# Reading a nanobody interface on an M22 glycoprotease

The target is a peptidase M22 glycoprotease from Geobacteraceae, possibly one domain of the full protein. Its binding site spans helices, strands and loops, mixing aromatic and aliphatic side chains with charged ones.

Target sequence: MICLCIETAAARVGIALTSDGRLLAESLLDAPGGRQNALLMPELQRLLDQNNLTTSRIDLFACATGPGSFTGVRTGIAATQGLALAAGKPCTAVSTLAMLAMNLPHAAWPVCPMLDARKNEVYTGLYRTDEHATQLTQDCVTAPADFLQRLNGPTIFVGDGALRYQALIRQTMGQNALFAPLSHQLIRPSSGCLLAEAALQNGTAVPPELLLPTYLRLSEAELSRQQKI

Starting nanobody (VHH, 120 residues): QVQLVESGGGLVQAGGSLRLSCAASGFTFADFDMAWYRQAPGKQRELVAAILYTGQIAYADFVKGRFTISRGNAKNTVYLQMNSLSVEDTAVYYCATAVEGEGSPFDMYWGQGTQVTVSS

In silico complex, binder last:
């Protein structure tokens, strides 16, 4: 099984190719200012060519559908849909938080990925990691102080939200605040392939027509945040 | 400034139909995802249907083929055709769109809503 993951929800282009779970190629390109659209397809073609593959050989298309950059999520979904439709193959929507949590497989403590949501908020959730990422809480958007009140015991923080609010996290949790190394802060598209293959085996892969951004499937917390009337 | 104005709500007997419209202004309509949400008293607002800028459509599970979303890009209007209505469909229906956020990843814009009331 050949899996492709596209991750453009952050300010970068992430692409990974796997074969039967083995990593063939992984690329992370900075894409500040919404340049994901210009960089994605040329880089994908380069990786396919280097591995003597065409898109017709891909069996599963994974896409980071959010949370993250509005423009970036739309770019990744449109590209993934187009490729999967042309190949006649299934898709898997993957959470950027779940992918980020997998930077710490088999962690001794729960992993708390945090992505900066601006307005003094973070996208976050609590995960147990082994070979996969299992949600311990629903993913949410909230003030970091409010989420920290829900945590009990040692917790490993990762992501740009965790870095931004590091002082608050340390003040609130003391010795229970553990942080992933700086070298482990980038979302890995290869983790998207891993999570997507598990989703396919669990029957949660979808046709490409049903691949939707998370900003249209709002959680209860996000609805409260977005209601401006 | 983004403005969304819903119309077409009203009172209807169970089993009946209504067509909701949402007139949009203040943005390039064809470039945006459009959605209908609803909120019954005492409940959370929930997605009913979405139509993406690519033309792709999704429905909430409770729709069960009864509703159809469409868009007329030339008229800057999104529609919700609701058939086989039941009392559980009684709610305020909101038109919405998501845009690039100022200081946030995205912002949702909502219309004022239109009341749909289904009598038994």
């Amino acid at each position: 099984m050949i899996c492709l993951c596209i991750e453009t929800a952050a300010a970068r282009v992430g692409i990974a190719l796997t074969s039967d779970g083995r990593l063939l190629a992984e690329s992370l390109l900075d894409a500040p200012g919404g340049r994901q659209n210009a960089l994605l397809m040329p880089e994908l073609q380069r990786l396919l060519d280097q591995n003597n593959l065409t898109t017709s050989r891909i069996d599963l298309f994974a896409c980071a559908t959010g949370p993250g950059s509005f423009t970036g999520v739309r770019t990744g979904i449109a590209a993934t849909q187009g490729l999967a439709l042309a190949a006649g193959k299934p898709c898997t929507a993957v959470s950027t938080l779940a992918m980020l949590a997998m930077n710490l497989p088999h962690a001794a403590w729960p992993v708390c990925p945090m992505l900066d949501a601006r307005k003094n908020e973070v996208y976050t959730g609590l995960y147990r990691t082994d070979e996969h990422a299992t949600q311990l809480t629903q993913d949410c958007v909230t003030a970091p102080a409010d989420f920290l009140q829900r945590l009990n015991g040692p917790t490993i923080f990762v992501g740009d939200g965790a870095l931004r609010y590091q002082a608050l996290i340390r003040q609130t949790m003391g010795q229970n605040a553990l942080f992933a190394p700086l070298s482990h802060q980038l979302i890995r598209p290869s983790s998207g392939c891993l999570l997507a293959e598990a989703a396919l085996q669990n029957g949660t892969a979808v046709p490409p027509e049903l691949l939707l951004p998370t900003y249209l499937r709002l959680s209860e917390a996000e609805l409260s945040r977005q209601q401006k009337i | 400034q983004v403005q969304l104005v819903e119309s077409g709500g009203g009172l209807v007997q169970a089993g009946g139909s209504l067509r909701l419209s949402c007139a949009a202004s203040g943005f390039t309509f064809a470039d945006f995802d459009m959605a209908w949400y609803r909120q019954a008293p005492g409940k959370q607002r929930e997605l009913v249907a979405a139509i993406l800028y690519t033309g792709q459509i999704a429905y909430a599970d409770f729709v069960k083929g009864r509703f159809t979303i469409s868009r007329g890009n030339a008229k800057n209007t999104v529609y919700l055709q609701m058939n086989s209505l039941s009392v559980e469909d009684t709610a305020v229906y909101y038109c919405a769109t998501a845009v690039e956020g100022e200081g946030s990843p995205f912002d949702m814009y909502w219309g004022q809503g239109t009341q749909v009331t289904v009598s038994s």

All structures and binding effects described here are computed, not measured. Residues are numbered sequentially along each chain, without an antibody numbering scheme. Each mutant is built from and compared with the reference, the best design so far, beginning with the starting nanobody.

## CDR2 and CDR3

Problem: The binder's Leu52, in CDR2, rests on target Leu212 and Pro213. In CDR3, Ser104 lies against target Lys119, and Asp107 forms a salt bridge with target Lys228. What do Leu52Phe, Ser104Asp and Asp107Ile do together?

Solution: Predicted binding is reduced, and the reference stays. The mutant cannot be placed reliably on the target. Crowding at position 52 or loss of the charge pair could contribute, but no single mutation can be blamed.

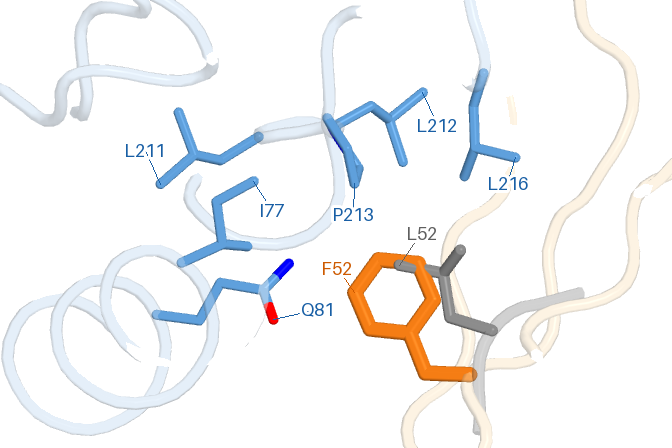
Leu52Phe near target Leu212 and Pro213, with the old side chain gray, the new one orange and target residues blue. The close-ups each come from a single predicted structure, whose polar contacts are dashed; a bond that most other predictions lack is treated as absent in the text.

Problem: Phe106 in CDR3 contacts target Phe70, Tyr215, Leu218 and Gln226. How does Phe106Ala fare?

Solution: Predicted binding is essentially unchanged, and the mutation is not kept. Alanine still reaches target Phe70 and Tyr215. Binder Phe32 also meets Phe70, perhaps compensating for the ring, while binder Asp33 loses its salt bridge to target Arg74 and binder Glu100 its hydrogen bond to target Thr71.

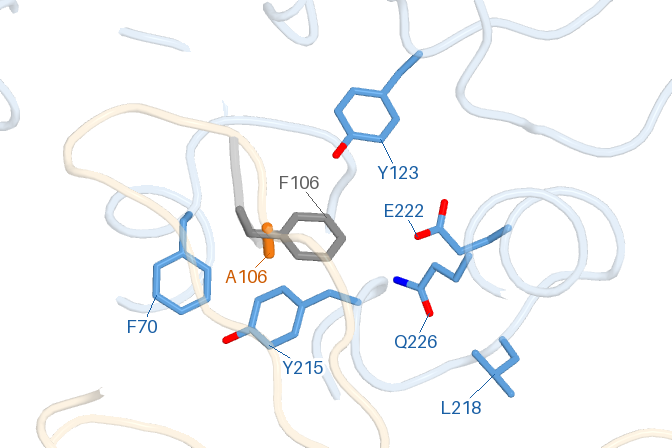
Phe106Ala beside target Phe70, Tyr215, Leu218 and Gln226.

Problem: In CDR3, Glu100 touches target Phe70 and hydrogen-bonds to Thr71, Pro105 sits on target Ala117 and Tyr123, and Met108 meets target Gln226. What follows from Glu100Lys, Pro105Met and Met108Gln?

Solution: The mutant is about level by the score, so the reference stands. The pose shifts: Lys100 retains only target Phe70, Met105 adds target Gly68 and Arg118, and Gln108 hydrogen-bonds to the target backbone at Tyr215 and Leu218. Contacts also come and go elsewhere, so gains and losses may cancel.

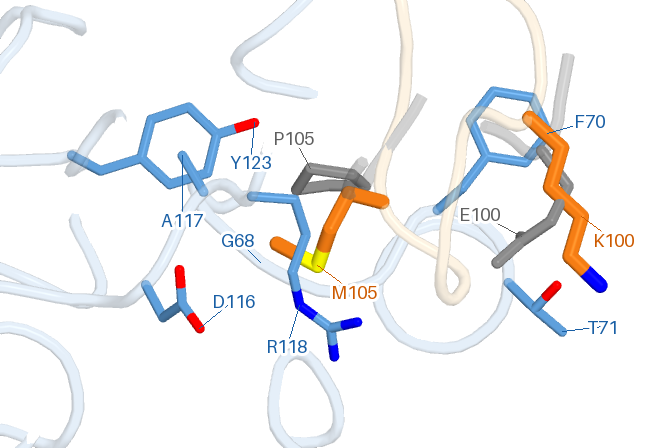
Pro105Met and Glu100Lys with target Phe70, Thr71, Ala117 and Tyr123.

Problem: Ala50 in CDR2 only grazes target Leu216. What is the effect of Ala50Leu?

Solution: It is expected to reduce affinity and is set aside. No dependable pose emerges, but a plausible inference is that the space beside target Leu216 is too small for a branched side chain.

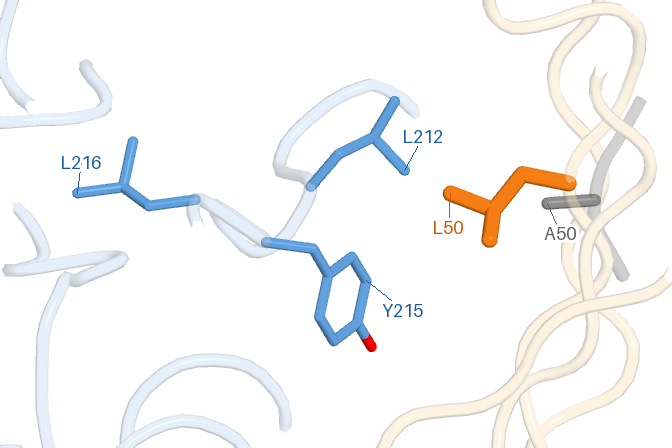
Ala50Leu near target Leu212, Tyr215 and Leu216.

Problem: Ala98 in CDR3 lies against target Phe70 and Tyr215. Binder Glu100 contacts target Phe70 and Thr71, and binder Asp107 pairs with target Lys228. How do Ala98Asp, Glu100Gly and Asp107Tyr compare with the reference?

Solution: This mutant is inferior by the score and is dropped. Its pose is uncertain. Burying a carboxylate against aromatic rings is probably costly, although a more flexible loop or the missing salt bridge could also matter.

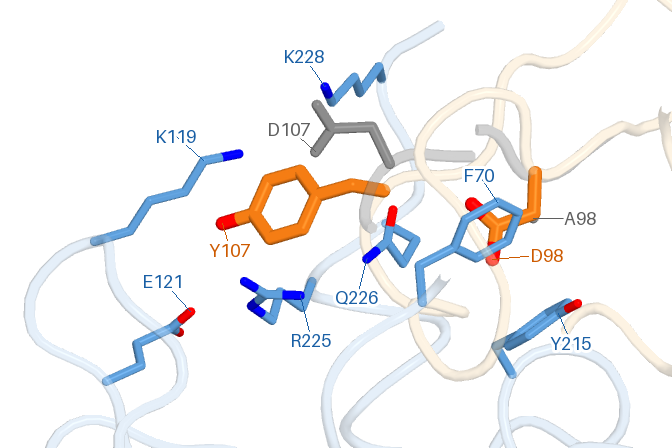
Asp107Tyr and Ala98Asp, laid onto the reference pose, near target Phe70, Tyr215 and Lys228.

## The middle of CDR3 and neighboring CDR1

Problem: Gly103 in CDR3 brushes target Ala117, Arg118 and Lys119. What happens with Gly103Ile?

Solution: Predicted binding is about the same, and glycine stays. Isoleucine only skims target Arg118 and Lys119, so it probably buries little surface. Binder Phe32 gains contact with target Phe70, while the links from binder Asp33, Glu100 and Ser104 to target Arg74, Thr71 and Lys119, respectively, are lost.

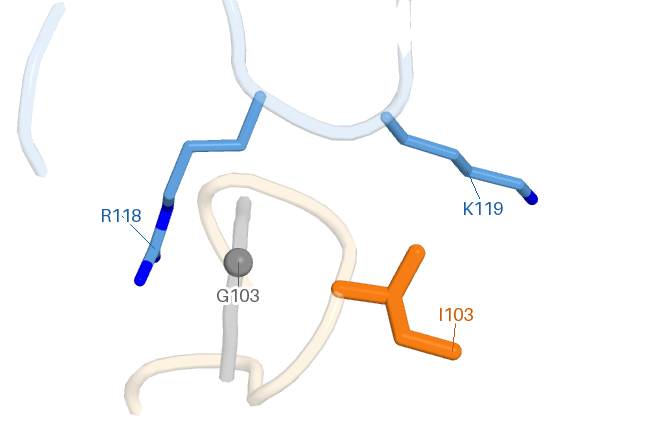
Gly103Ile beside target Arg118 and Lys119.

Problem: Phe32 in CDR1 has no persistent partner. In CDR3, Ser104 touches target Lys119, and Pro105 rests on target Ala117 and Tyr123. What do Phe32Tyr, Ser104Gly and Pro105Arg bring?

Solution: Predicted binding is greatly improved, and this mutant becomes the reference. Tyr32 settles against target Phe70, Gly104 has no lasting contact, and Arg105 forms a salt bridge with target Glu121. These gains appear to outweigh losing binder Asp33's salt bridge to target Arg74 and binder Gln44's packing against target Glu220. The new charge pair is an attractive explanation, but the three mutations share the credit.

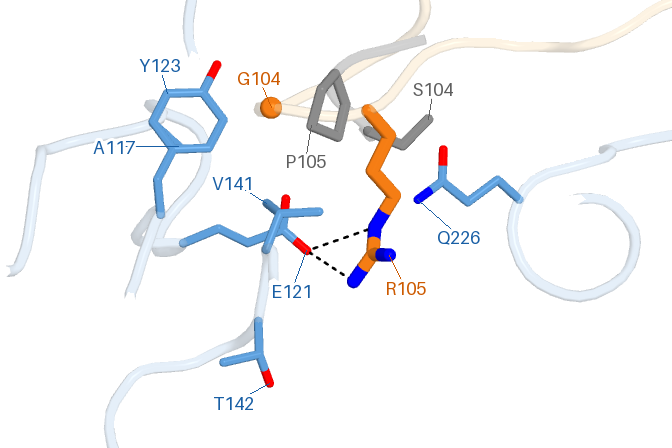
Pro105Arg and Ser104Gly, with the old binder laid onto the new pose, near target Ala117, Glu121 and Tyr123.

## CDR3 at the aromatic patch

Problem: Binder Val99 makes glancing contact with target Phe70, while binder Phe106 now lies on target Phe70 and Tyr215. What results from Val99Pro with Phe106Tyr?

Solution: The pair is expected to reduce affinity sharply, and neither is kept. Without a trustworthy pose, the cause remains open: proline may distort the loop's base, or the added hydroxyl may fit poorly.

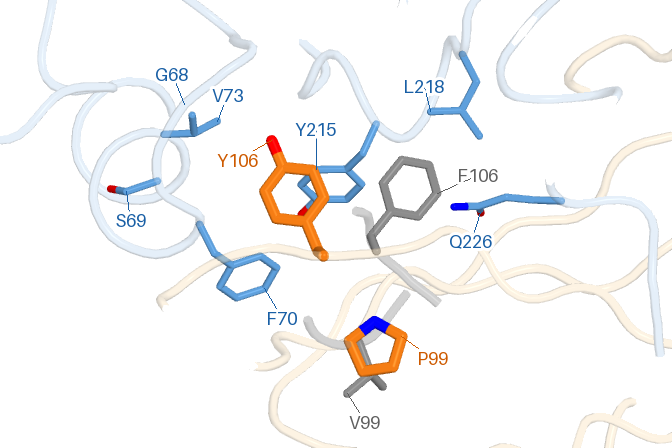
Phe106Tyr and Val99Pro near target Phe70, Tyr215 and Leu218.

Problem: In this reference, binder Ala98 sits against target Tyr215. How does Ala98His change things?

Solution: The mutant is far inferior by the score, so alanine stays. His98 still touches target Tyr215 and hydrogen-bonds to its backbone, and binder Arg105 gains contacts with target Ala117, Arg118 and Lys119. These additions do not explain the result. Taken with the Ala98Asp mutant, it suggests that larger, polar groups are costly to bury here.

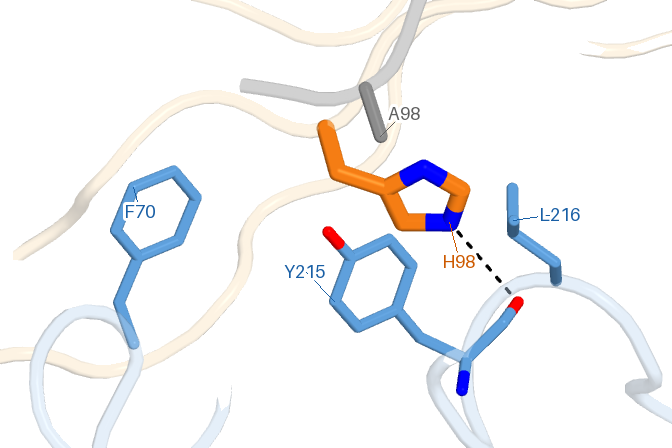
Ala98His with target Phe70, Tyr215 and Leu216.

## CDR3 along the charged edge

Problem: Binder Gly103 lightly touches target Arg118, and binder Gly104 has no regular partner. What do Gly103Leu and Gly104His do?

Solution: They leave predicted binding roughly unchanged and are not adopted. Leu103 leans on target Arg118, while His104 meets target Ser69 and makes a backbone-to-backbone hydrogen bond with target Phe70. Binder Arg105 also bonds to target Ala117's backbone. As with Gly103Ile, extra bulk here seems to offer little.

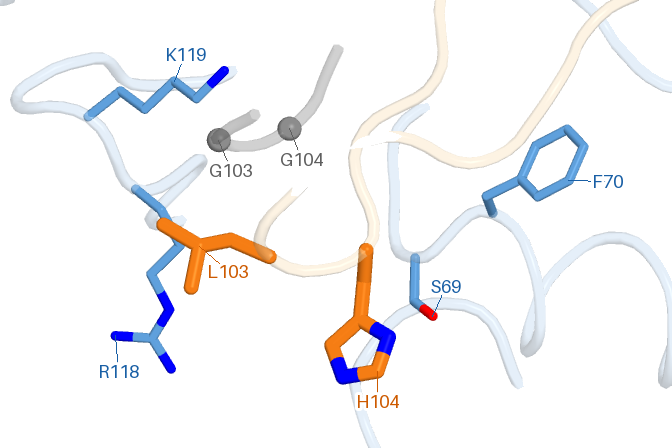
Gly104His and Gly103Leu, with the old binder laid onto the new pose, near target Ser69, Phe70 and Arg118.

Problem: Binder Arg105 pairs with target Glu121, while binder Tyr109 has no stable contact. How do Arg105Lys and Tyr109Ser fare?

Solution: Predicted binding is reduced, and the reference holds. Lys105 keeps the salt bridge and adds packing on target Ala117 and Tyr123, Ser109 grazes target Gln226, and binder Phe106 reaches target Val73. The contacts offer no clear cause. Arginine's broader hydrogen-bonding group may matter, or Tyr109 may support the loop.

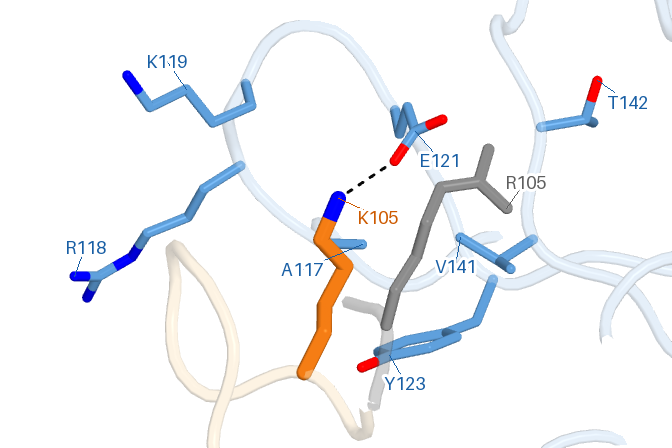
Arg105Lys beside target Ala117, Glu121 and Tyr123.

## The aromatic patch and surrounding leucines

Problem: Binder Phe106 contacts target Phe70 and Tyr215. What does Phe106Ala do in a reference carrying Tyr32, Gly104 and Arg105?

Solution: Here it is expected to enhance affinity, and the mutant becomes the reference. Alanine retains both partners, so contacts alone do not account for the gain. With binder Tyr32 on target Phe70 and the loop altered, removing the ring may relieve crowding. The same mutation is neutral in the starting design, so its effect depends on context.

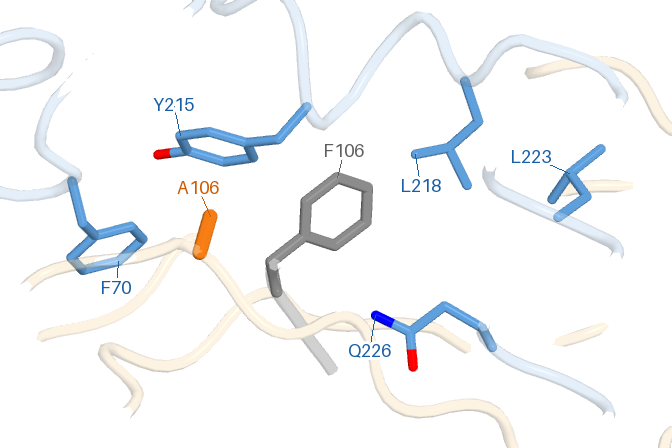
Phe106Ala with target Phe70, Tyr215 and Leu218.

Problem: Binder Glu100 rests against target Phe70. What is the effect of Glu100Trp?

Solution: Predicted binding is strongly reduced, and glutamate stays. Tryptophan touches the same target residue, leaving the drop unexplained by contacts. Because lysine is tolerated here in a combined mutant, excess bulk is a likelier cause than loss of negative charge.

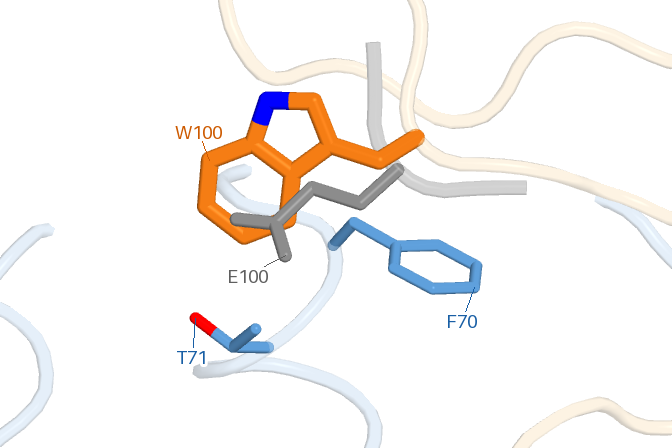
Glu100Trp beside target Phe70 and Thr71.

Problem: Gln56 in CDR2 lies on target Gln81, and Met108 in CDR3 just reaches target Tyr215. What follows from Gln56Ile and Met108Tyr?

Solution: This mutant is superior by the score and becomes the reference. Ile56 contacts target Gln81, Leu85 and Glu209, while Tyr108 covers target Tyr215, Leu218 and Gln226. Binder Ala106 no longer touches Tyr215. Both new side chains plausibly bury more nonpolar surface, though their contributions cannot be separated.

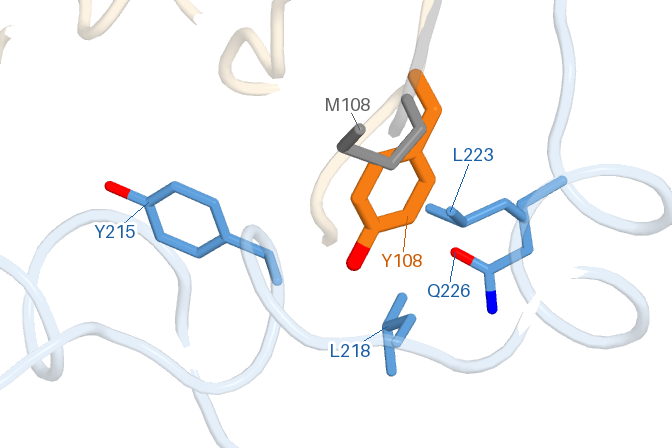
Met108Tyr among target Tyr215, Leu218, Leu223 and Gln226.

## The whole interface

The best design carries Phe32Tyr, Gln56Ile, Ser104Gly, Pro105Arg, Phe106Ala and Met108Tyr. Its predicted binding is greatly improved over the start, and its interface is modelled with confidence.

Final sequence: QVQLVESGGGLVQAGGSLRLSCAASGFTFADYDMAWYRQAPGKQRELVAAILYTGIIAYADFVKGRFTISRGNAKNTVYLQMNSLSVEDTAVYYCATAVEGEGGRADYYWGQGTQVTVSS

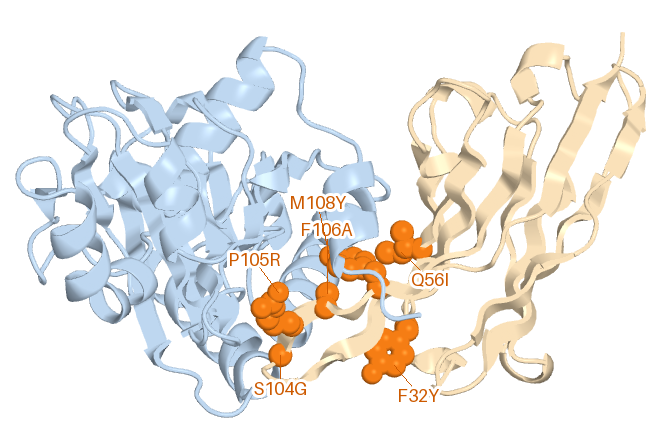
The final complex, with the target pale blue, the binder pale orange and side chains that differ from the start as orange spheres.

The predictions favor a binder that surrounds target Phe70 and Tyr215 with a mix of sizes: tyrosines at binder positions 32 and 108, alanines at 98 and 106, and a slender, flexible side chain such as glutamate at 100. They also favor arginine at 105, reaching target Glu121 and the nearby backbone, and aliphatic residues at 52 and 56, facing target Leu212 and Leu85. Of these preferences, only those at 98, 100 and 106 are tested by single mutations.

Untested binder residues complete the modelled interface. Asp31 and Tyr53 engage target Arg74, Asp33 bonds to target Tyr215, and framework Tyr37, Arg45 and Trp110 hold the target stretch from Leu216 to Gln227.

The predictions disfavor leucine at binder position 50, larger polar residues at 98 and tryptophan at 100, and they give no reward for bulk at 103 and 104. Combined mutants also suggest caution with proline at 99 and with replacing Asp107 or Tyr109. On this target, added contacts alone are a poor guide to predicted affinity.